# Substitutions in a minibinder against an Actinomycetota ATP synthase alpha subunit protein

The target was an ATP synthase alpha subunit C-terminal domain-containing protein from Actinomycetota.

Target sequence: MTKAMKKIAGRLRLDLAQFRELEAFAAFGSDLDAASKAQLERGARLVELLKQQQYTPFSLERMIVSIWAGTTGQLDSIPVADIRRFESEFLDYVGREQKAIFDVIAESKELSDDTVTKMTAAINSFKEQFASSSASAVNEAPAQAEGSDGTEQITKYKK

Starting binder and first template: MKKKITKEEIEKLKKRVKKATNEDDFIDVLEDILDYIAQIEDKEDIFELIELLADALEIYDDNN

A model of the two together, with the target as the first chain:
């Protein structure tokens, strides 16, 4: 039984329909409220997730976990520009630290409640690592540039 | 890198989705759909490919 595939297909179809509708409104220059903008961004993330990682071979269980994450709101806090990197690093993290998740999905082709609980815990743990790495890059441009030696000694140089 | 999918290419994929009756054929067509999604830049073509992906996932589950 491939209940995992039916679950993600249904979620994928719903998110795609919402994304197409909202993108048409945005193309006409319509203002979208915050909830609609969030849904539009979820659709954009989903498109980025579905563009296969060019540096990894196809794996059904990786695709299932990726679509699950994108369609269940797990990635709503991740910027669209970071989504492909997040996906790649998260799936690698699962393969290193939580390989049993992939093994169970590959063998059973199901997303049991227990597997979903484990996937949710894994992605929440990984988000902390990912956010720290991303926040570090963003915070590296502080206003400390003002300390670039505006010392009075230069103005006091008279020989 | 490819801006659009041709009508012939998408129709061939649709026929393969309908004809897939075993796991190997199903996985092969999923891979090809995802490869097109990765290559294609046109949004409307990407949307059509994603709908086909969802169709393929549902058909496989119904057959197995």
């Amino acid at each position: 039984m491939t209940k995992a595939m039916k679950k993600i297909a249904g979620r994928l179809r719903l998110d795609l329909a919402q994304f197409r509708e909202l993108e048409a409104f945005a193309a006409f220059g319509s203002d979208l409220d915050a909830a609609s903008k969030a849904q539009l961004e979820r659709g954009a993330r989903l498109v980025e997730l579905l563009k296969q990682q060019q540096y990894t071979p196809f794996s059904l269980e990786r695709m299932i976990v990726s679509i699950w994450a994108g369609t269940t709101g797990q990635l709503d806090s991740i910027p669209v520009a970071d989504i492909r990197r997040f996906e790649s690093e998260f799936l690698d993290y699962v393969g290193r630290e939580q390989k049993a998740i992939f093994d169970v999905i590959a063998e059973s082709k199901e997303l049991s409640d227990d597997t979903v609980t484990k996937m949710t815990a894994a992605i929440n743990s990984f988000k902390e690592q990912f956010a720290s790495s991303s926040a570090s890059a963003v915070n590296e441009a502080p206003a400390q540039a003002e300390g670039s030696d505006g010392t009075e000694q230069i103005t006091k140089y008279k020989k | 890198m490819k801006k659009k999918i041709t009508k012939e290419e998408i129709e061939k994929l649709k026929k393969r989705v309908k004809k897939a009756t075993n796991e190997d054929d199903f996985i092969d067509v999923l891979e090809d759909i995802l490869d097109y999604i990765a290559q294609i830049e046109d949004k409307e073509d990407i949307f059509e490919l994603i709908e086909l992906l969802a169709d393929a996932l549902e058909i496989y589950d119904d057959n197995n």

Every structure and effect reported here was computed with a structure prediction model, and none was measured.

## E31F and E58R

The mutant carrying E31F and E58R came out far behind the template in the prediction. Binder Glu31 had rested against target Phe58, while binder Glu58 had packed on target Ala9 and formed a salt bridge with Arg13. The mutant could not be placed reliably, so its contacts were unknown. An arginine facing target Arg13 may have been repelled, but neither substitution was tested alone.

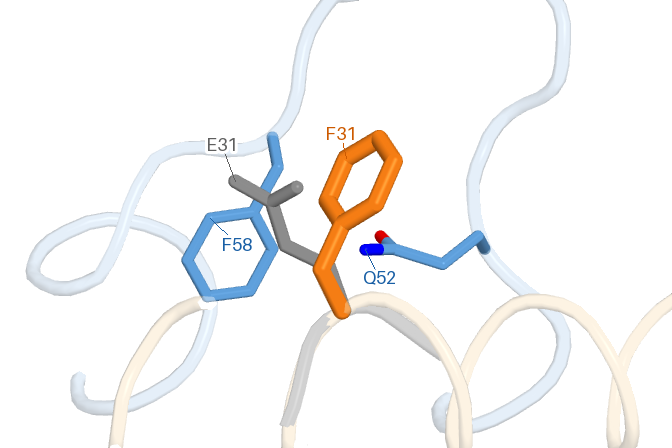
E31F, overlaid on the template's pose near target Gln52 and Phe58, with the old side chain gray, the new one orange and target residues blue. The close-ups each come from a single predicted structure, whose polar contacts are dashed; a bond that most other predictions lack is treated as absent in the text.

## F26M and D55N

With F26M and D55N, the mutant came out about level with the template. Binder Met26 did not keep the phenylalanine's contact with target Met5, and neutral Asn55 replaced a salt bridge to target Arg13 with a hydrogen bond. Binder Tyr60 meanwhile gained packing on target Leu60 and Lys109. Neither original contact appeared essential, and the template was unchanged.

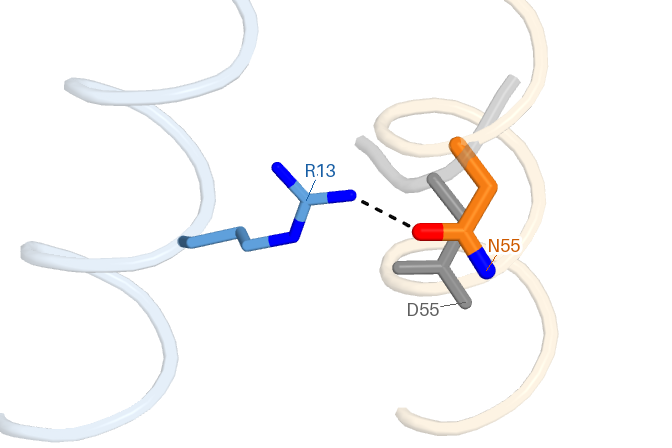
D55N on the binder beside target Arg13.

## A38G and L57M

A38G with L57M came out ahead in the prediction and became the template. Binder Gly38 gave up most of the alanine's contact with target Lys51. Binder Met57 kept the leucine's packing on target Met5, Ile8 and Ala9 and also reached Met63 and Ile67. A longer, flexible side chain plausibly fitted this hydrophobic patch better, although the gain belonged to the pair.

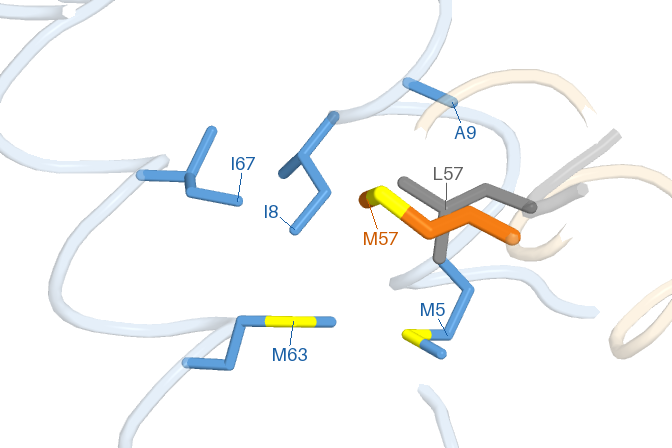
L57M among target Met5, Ile8, Ala9, Met63 and Ile67.

## I46Y and D61T

The prediction put the I46Y and D61T mutant behind, and it was dropped. Binder Tyr46 packed on target Val47, which the isoleucine had only grazed. Binder Asp61 had hydrogen-bonded to the backbone of target Met5 and Lys6, whereas Thr61 only packed on target Thr2 and Lys6. Binder Met57 also lost its reach to target Met63 and Ile67. Aspartate suits the exposed backbone NH groups at the start of a helix, so losing it may have outweighed the new packing.

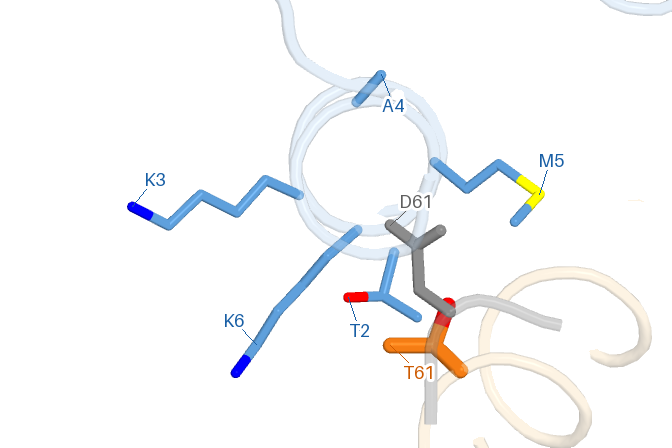
D61T beside the target stretch from Thr2 to Lys6.

## I10F and A54I

Combining I10F and A54I brought the mutant out ahead, and both were carried into the template. Binder position 10 made no lasting contact with the target as either residue. Binder Ile54 retained the alanine's packing on target Ala9 and Arg13 and added Leu12. This extra hydrophobic contact was the likelier source of the predicted gain, which came despite the loss of backbone hydrogen bonds from binder Ile37 and Ile40 to target Lys51.

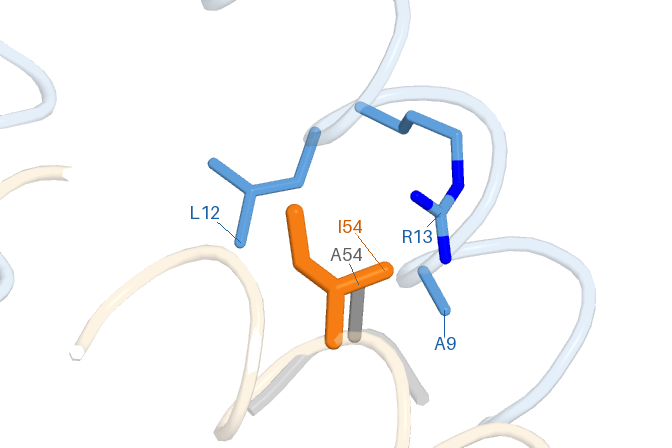
A54I against target Ala9, Leu12 and Arg13.

## F47H and E51A

F47H and E51A together made little difference to the prediction and were not kept. Binder His47 packed on target Phe19 and Arg20, as the phenylalanine had, and added a hydrogen bond to target Glu23. Binder Ala51 lost the glutamate's salt bridge to target Arg13. The effects may have cancelled, or the bridge may have been dispensable because binder Asp55 and Glu58 also paired with that arginine.

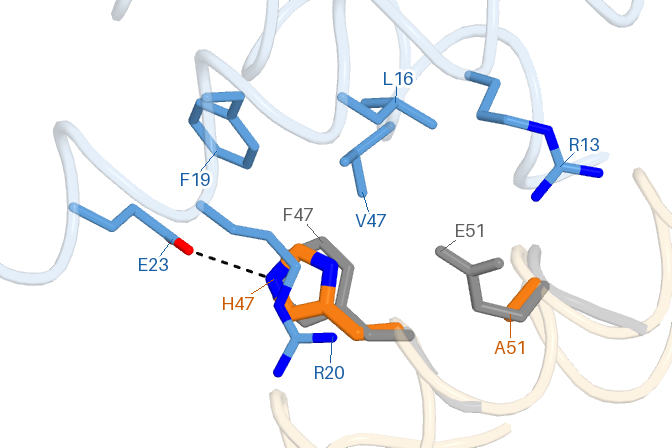
F47H and E51A facing target Arg13, Phe19, Arg20 and Glu23.

## I54E and Y60N

The I54E and Y60N mutant fell far behind in the prediction and was discarded. Binder Glu54 formed a salt bridge with target Arg13 but lost Ala9, and binder Glu51 gave up its own bridge to that arginine. Binder Tyr60 had packed on target Met5 and Leu60 and hydrogen-bonded to Lys109, none of which the shorter Asn60 maintained. Losing the ring and placing a charge against target Leu12 could each have been costly.

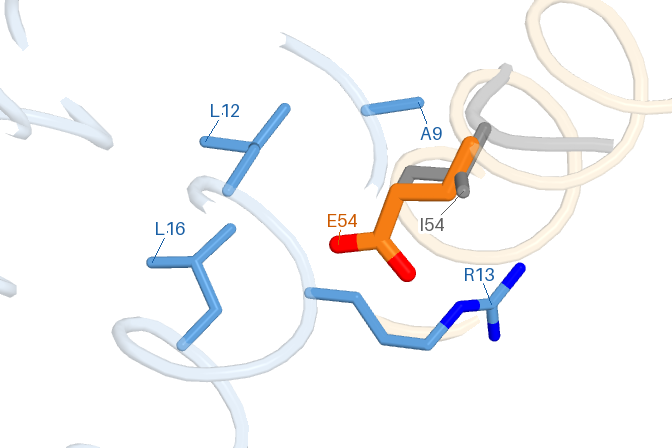
I54E near target Ala9, Leu12, Arg13 and Leu16.

## I27G and I37K

Pairing I27G with I37K left the mutant far behind, so the template stayed. Binder Ile27 had covered target Phe58 and Leu60, and binder Ile37 had packed on target Leu50 and Lys51. No dependable pose emerged for the mutant. Glycine removes side-chain packing and tends to weaken a helix, while lysine would have put a positive charge near target Lys51. Either could explain the result.

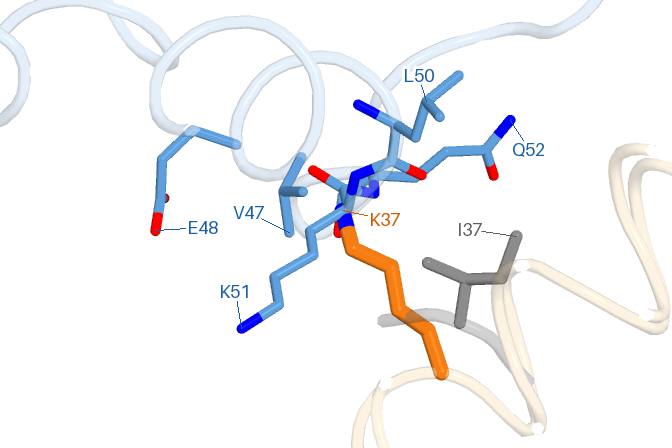
I37K, overlaid on the template's pose near target Val47, Leu50 and Lys51.

## E31Y and D61M

In the prediction, E31Y with D61M came out behind and was set aside. Binder Tyr31 packed on target Phe58 without finding any partner the glutamate had lacked. Binder Met61 lay against target Thr2, Met5 and Lys6 but lost the hydrogen bond to the Lys6 backbone. Binder Glu23 also lost its salt bridge to target Lys109. As with D61T, a setback accompanied removal of the aspartate, again alongside another substitution.

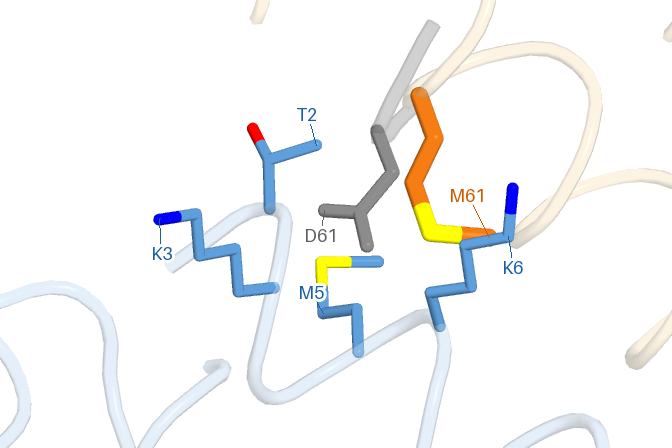
D61M beside target Thr2, Lys3, Met5 and Lys6.

## L34I and I37L

The exchange of isomers in L34I and I37L came out behind the template, which was retained. Binder Ile34 kept target Gln52, Phe58 and Met63 but no longer reached Leu50. Binder Leu37 preserved the packing on target Leu50 and Lys51, and backbone hydrogen bonds to Lys51 returned from binder positions 37 and 40. Those bonds did not rescue the mutant, suggesting that side-chain shape and reach mattered more here.

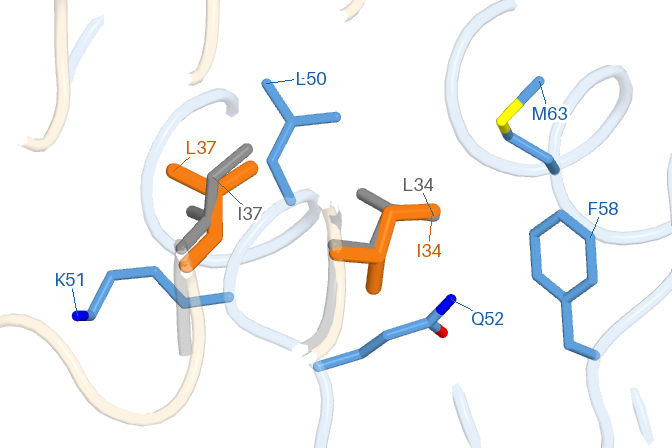
L34I and I37L against target Leu50, Lys51, Gln52, Phe58 and Met63.

## L30F and L34Y

The mutant with L30F and L34Y moved ahead in the prediction and took over as the template. Binder Leu30 had packed only on target Phe58, whereas Phe30 also reached Leu60 and Met63. Binder Tyr34 held the leucine's contacts with target Leu50, Gln52, Phe58 and Met63 and added Lys51. Binder Leu53 gained packing on target Leu50 and Met63 as well. The rings probably covered this largely hydrophobic surface more completely, though their separate contributions were unknown.

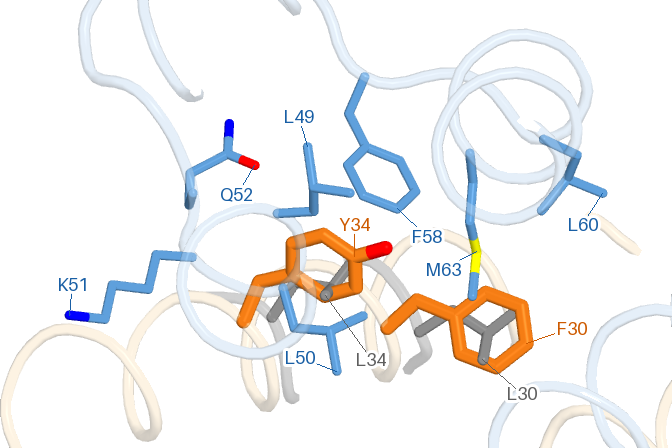
L30F and L34Y against target Leu50, Lys51, Gln52, Phe58, Leu60 and Met63.

## E31M and L53F

E31M plus L53F came out behind the new template and went no further. Binder Met31 simply kept the contact with target Phe58. Binder Phe53 added target Ile67 to the leucine's partners, Leu50 and Met63, while binder Tyr34 lost target Lys51. The contacts did not clearly explain the decline, although a ring at position 53 may have crowded its neighbors.

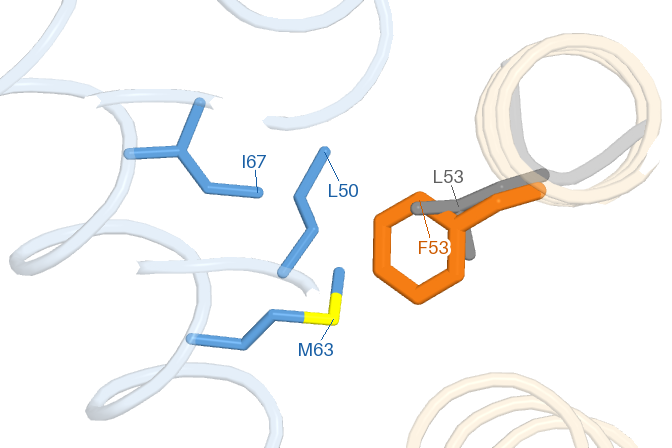
L53F near target Leu50, Met63 and Ile67.

## I37Q and L53Y

I37Q and L53Y put the mutant far behind in the prediction, and neither was kept. Binder Gln37 touched target Lys51 as well as Leu50, and binder Tyr53 extended to target Leu12 and Ile67. However, binder Tyr34 lost target Lys51 and Met63, and binder Ile50 lost target Leu16. Both substitutions brought polar groups toward a hydrophobic surface, and the ring may again have disturbed the surrounding packing.

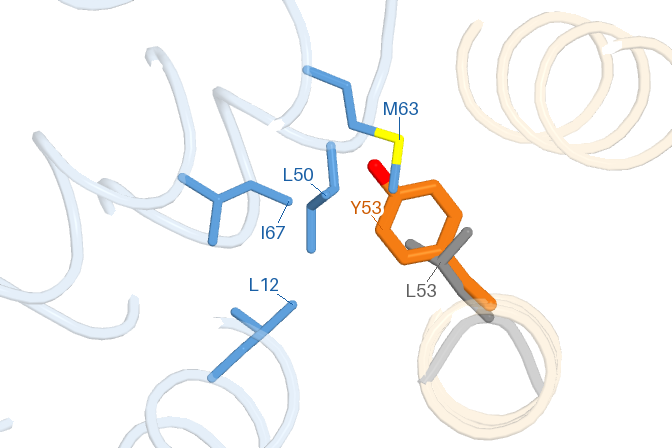
L53Y among target Leu12, Leu50, Met63 and Ile67.

## I50V and M57W

The prediction placed I50V with M57W far behind, leaving the template as it was. Binder Val50 kept the isoleucine's contacts with target Leu16 and Leu50. Binder Trp57 reached target Ile64 and Ile67 but lost Met5, and binder Glu23 and Ile27 both came away from target Leu60. The rigid indole may have been too bulky for a site that accepted leucine and methionine, though the smaller valine could also have contributed.

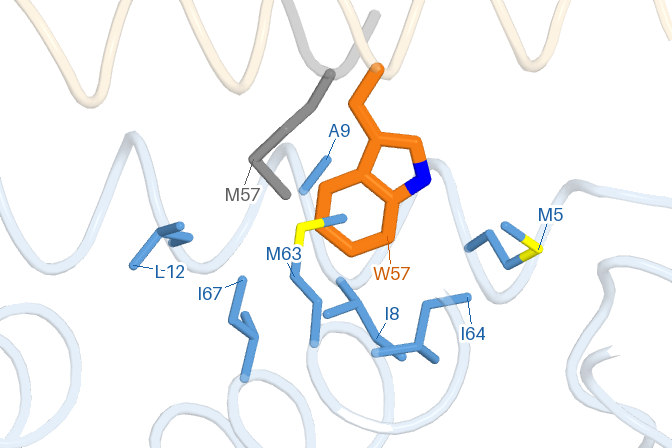
M57W among target Met5, Ile8, Ala9, Met63, Ile64 and Ile67.

## F47Y and D55E

With F47Y and D55E the mutant finished roughly even with the template and was not adopted. Binder Tyr47 kept the packing on target Phe19 and Arg20 and hydrogen-bonded to target Glu23. Binder Glu55 only brushed target Arg13, losing the aspartate's salt bridge, while binder Glu51 gained one with target Arg20. As with His47, the added hydrogen bond came with no net predicted benefit.

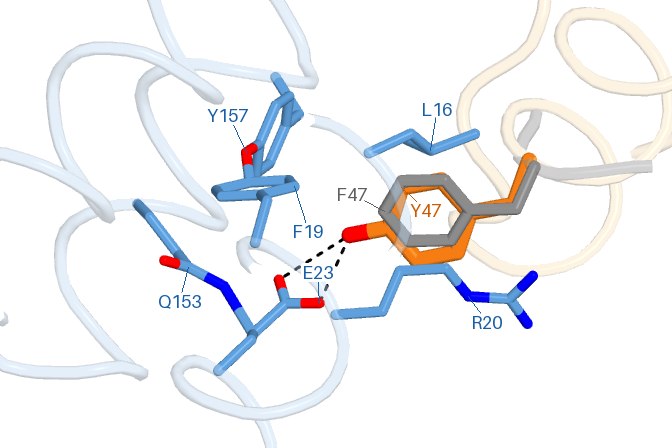
F47Y beside target Leu16, Phe19, Arg20 and Glu23.

## F47A and E58V

F47A and E58V left the prediction about where it was, and the template stood. Binder Ala47 lost target Phe19 but still touched Arg20. Binder Val58 gave up the salt bridge to target Arg13 and made only glancing contact with Lys6 and Ala9. Neither the ring nor this bridge therefore seemed necessary.

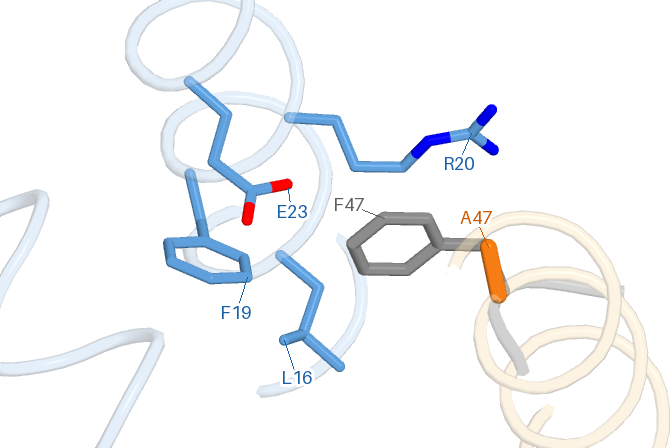
F47A near target Leu16, Phe19, Arg20 and Glu23.

## The final design and what the target wants

The best design carried I10F, L30F, L34Y, A38G, A54I and L57M. It came out far ahead of the starting binder in the prediction, with a confidently modelled interface.

Final sequence: MKKKITKEEFEKLKKRVKKATNEDDFIDVFEDIYDYIGQIEDKEDIFELIELLIDAMEIYDDNN

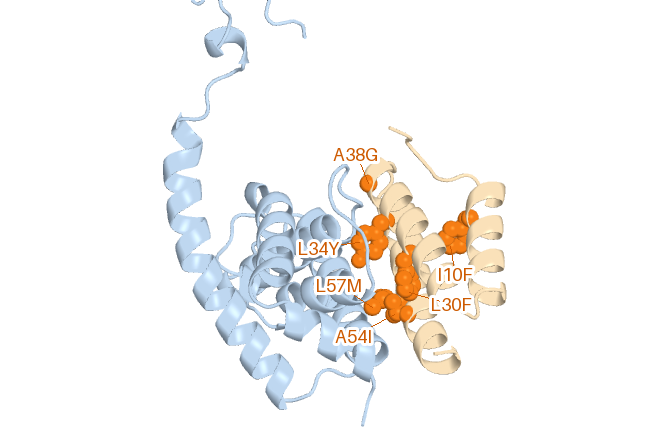
The final complex, with the target pale blue, the binder pale orange and side chains that differ from the start shown as orange spheres.

The predictions favored well-fitted hydrophobic packing from the binder's second and third helices, although substitutions always came in pairs and individual preferences remained inferences. Binder Phe30 and Tyr34 supplied rings across target Leu50, Phe58, Leu60 and Met63, flanked by aliphatic Ile27 and Ile37. Binder Ile54 provided a branched side chain against target Ala9 and Leu12, and Met57 a flexible one among target Met5, Ile8 and Met63. Between these groups, the predictions favored keeping binder Ile50 and Leu53.

Toward the binder's C terminus, they favored Tyr60 for its packing and its hydrogen bond to target Lys109, and Asp61 for its bond to the target backbone. Binder position 47 tolerated both small and aromatic residues. The acids at binder positions 51, 55 and 58 each appeared replaceable, though removing them together was not tried.

The predictions argued against rings at binder position 53, tryptophan at 57, glycine at 27, and polar or charged side chains at 37 and 54. Arginine at binder position 58 was suspect, and every mutant that replaced binder Glu31 with a hydrophobic or aromatic residue came out behind. Larger side chains were favored where they extended the packing while leaving most neighboring contacts in place.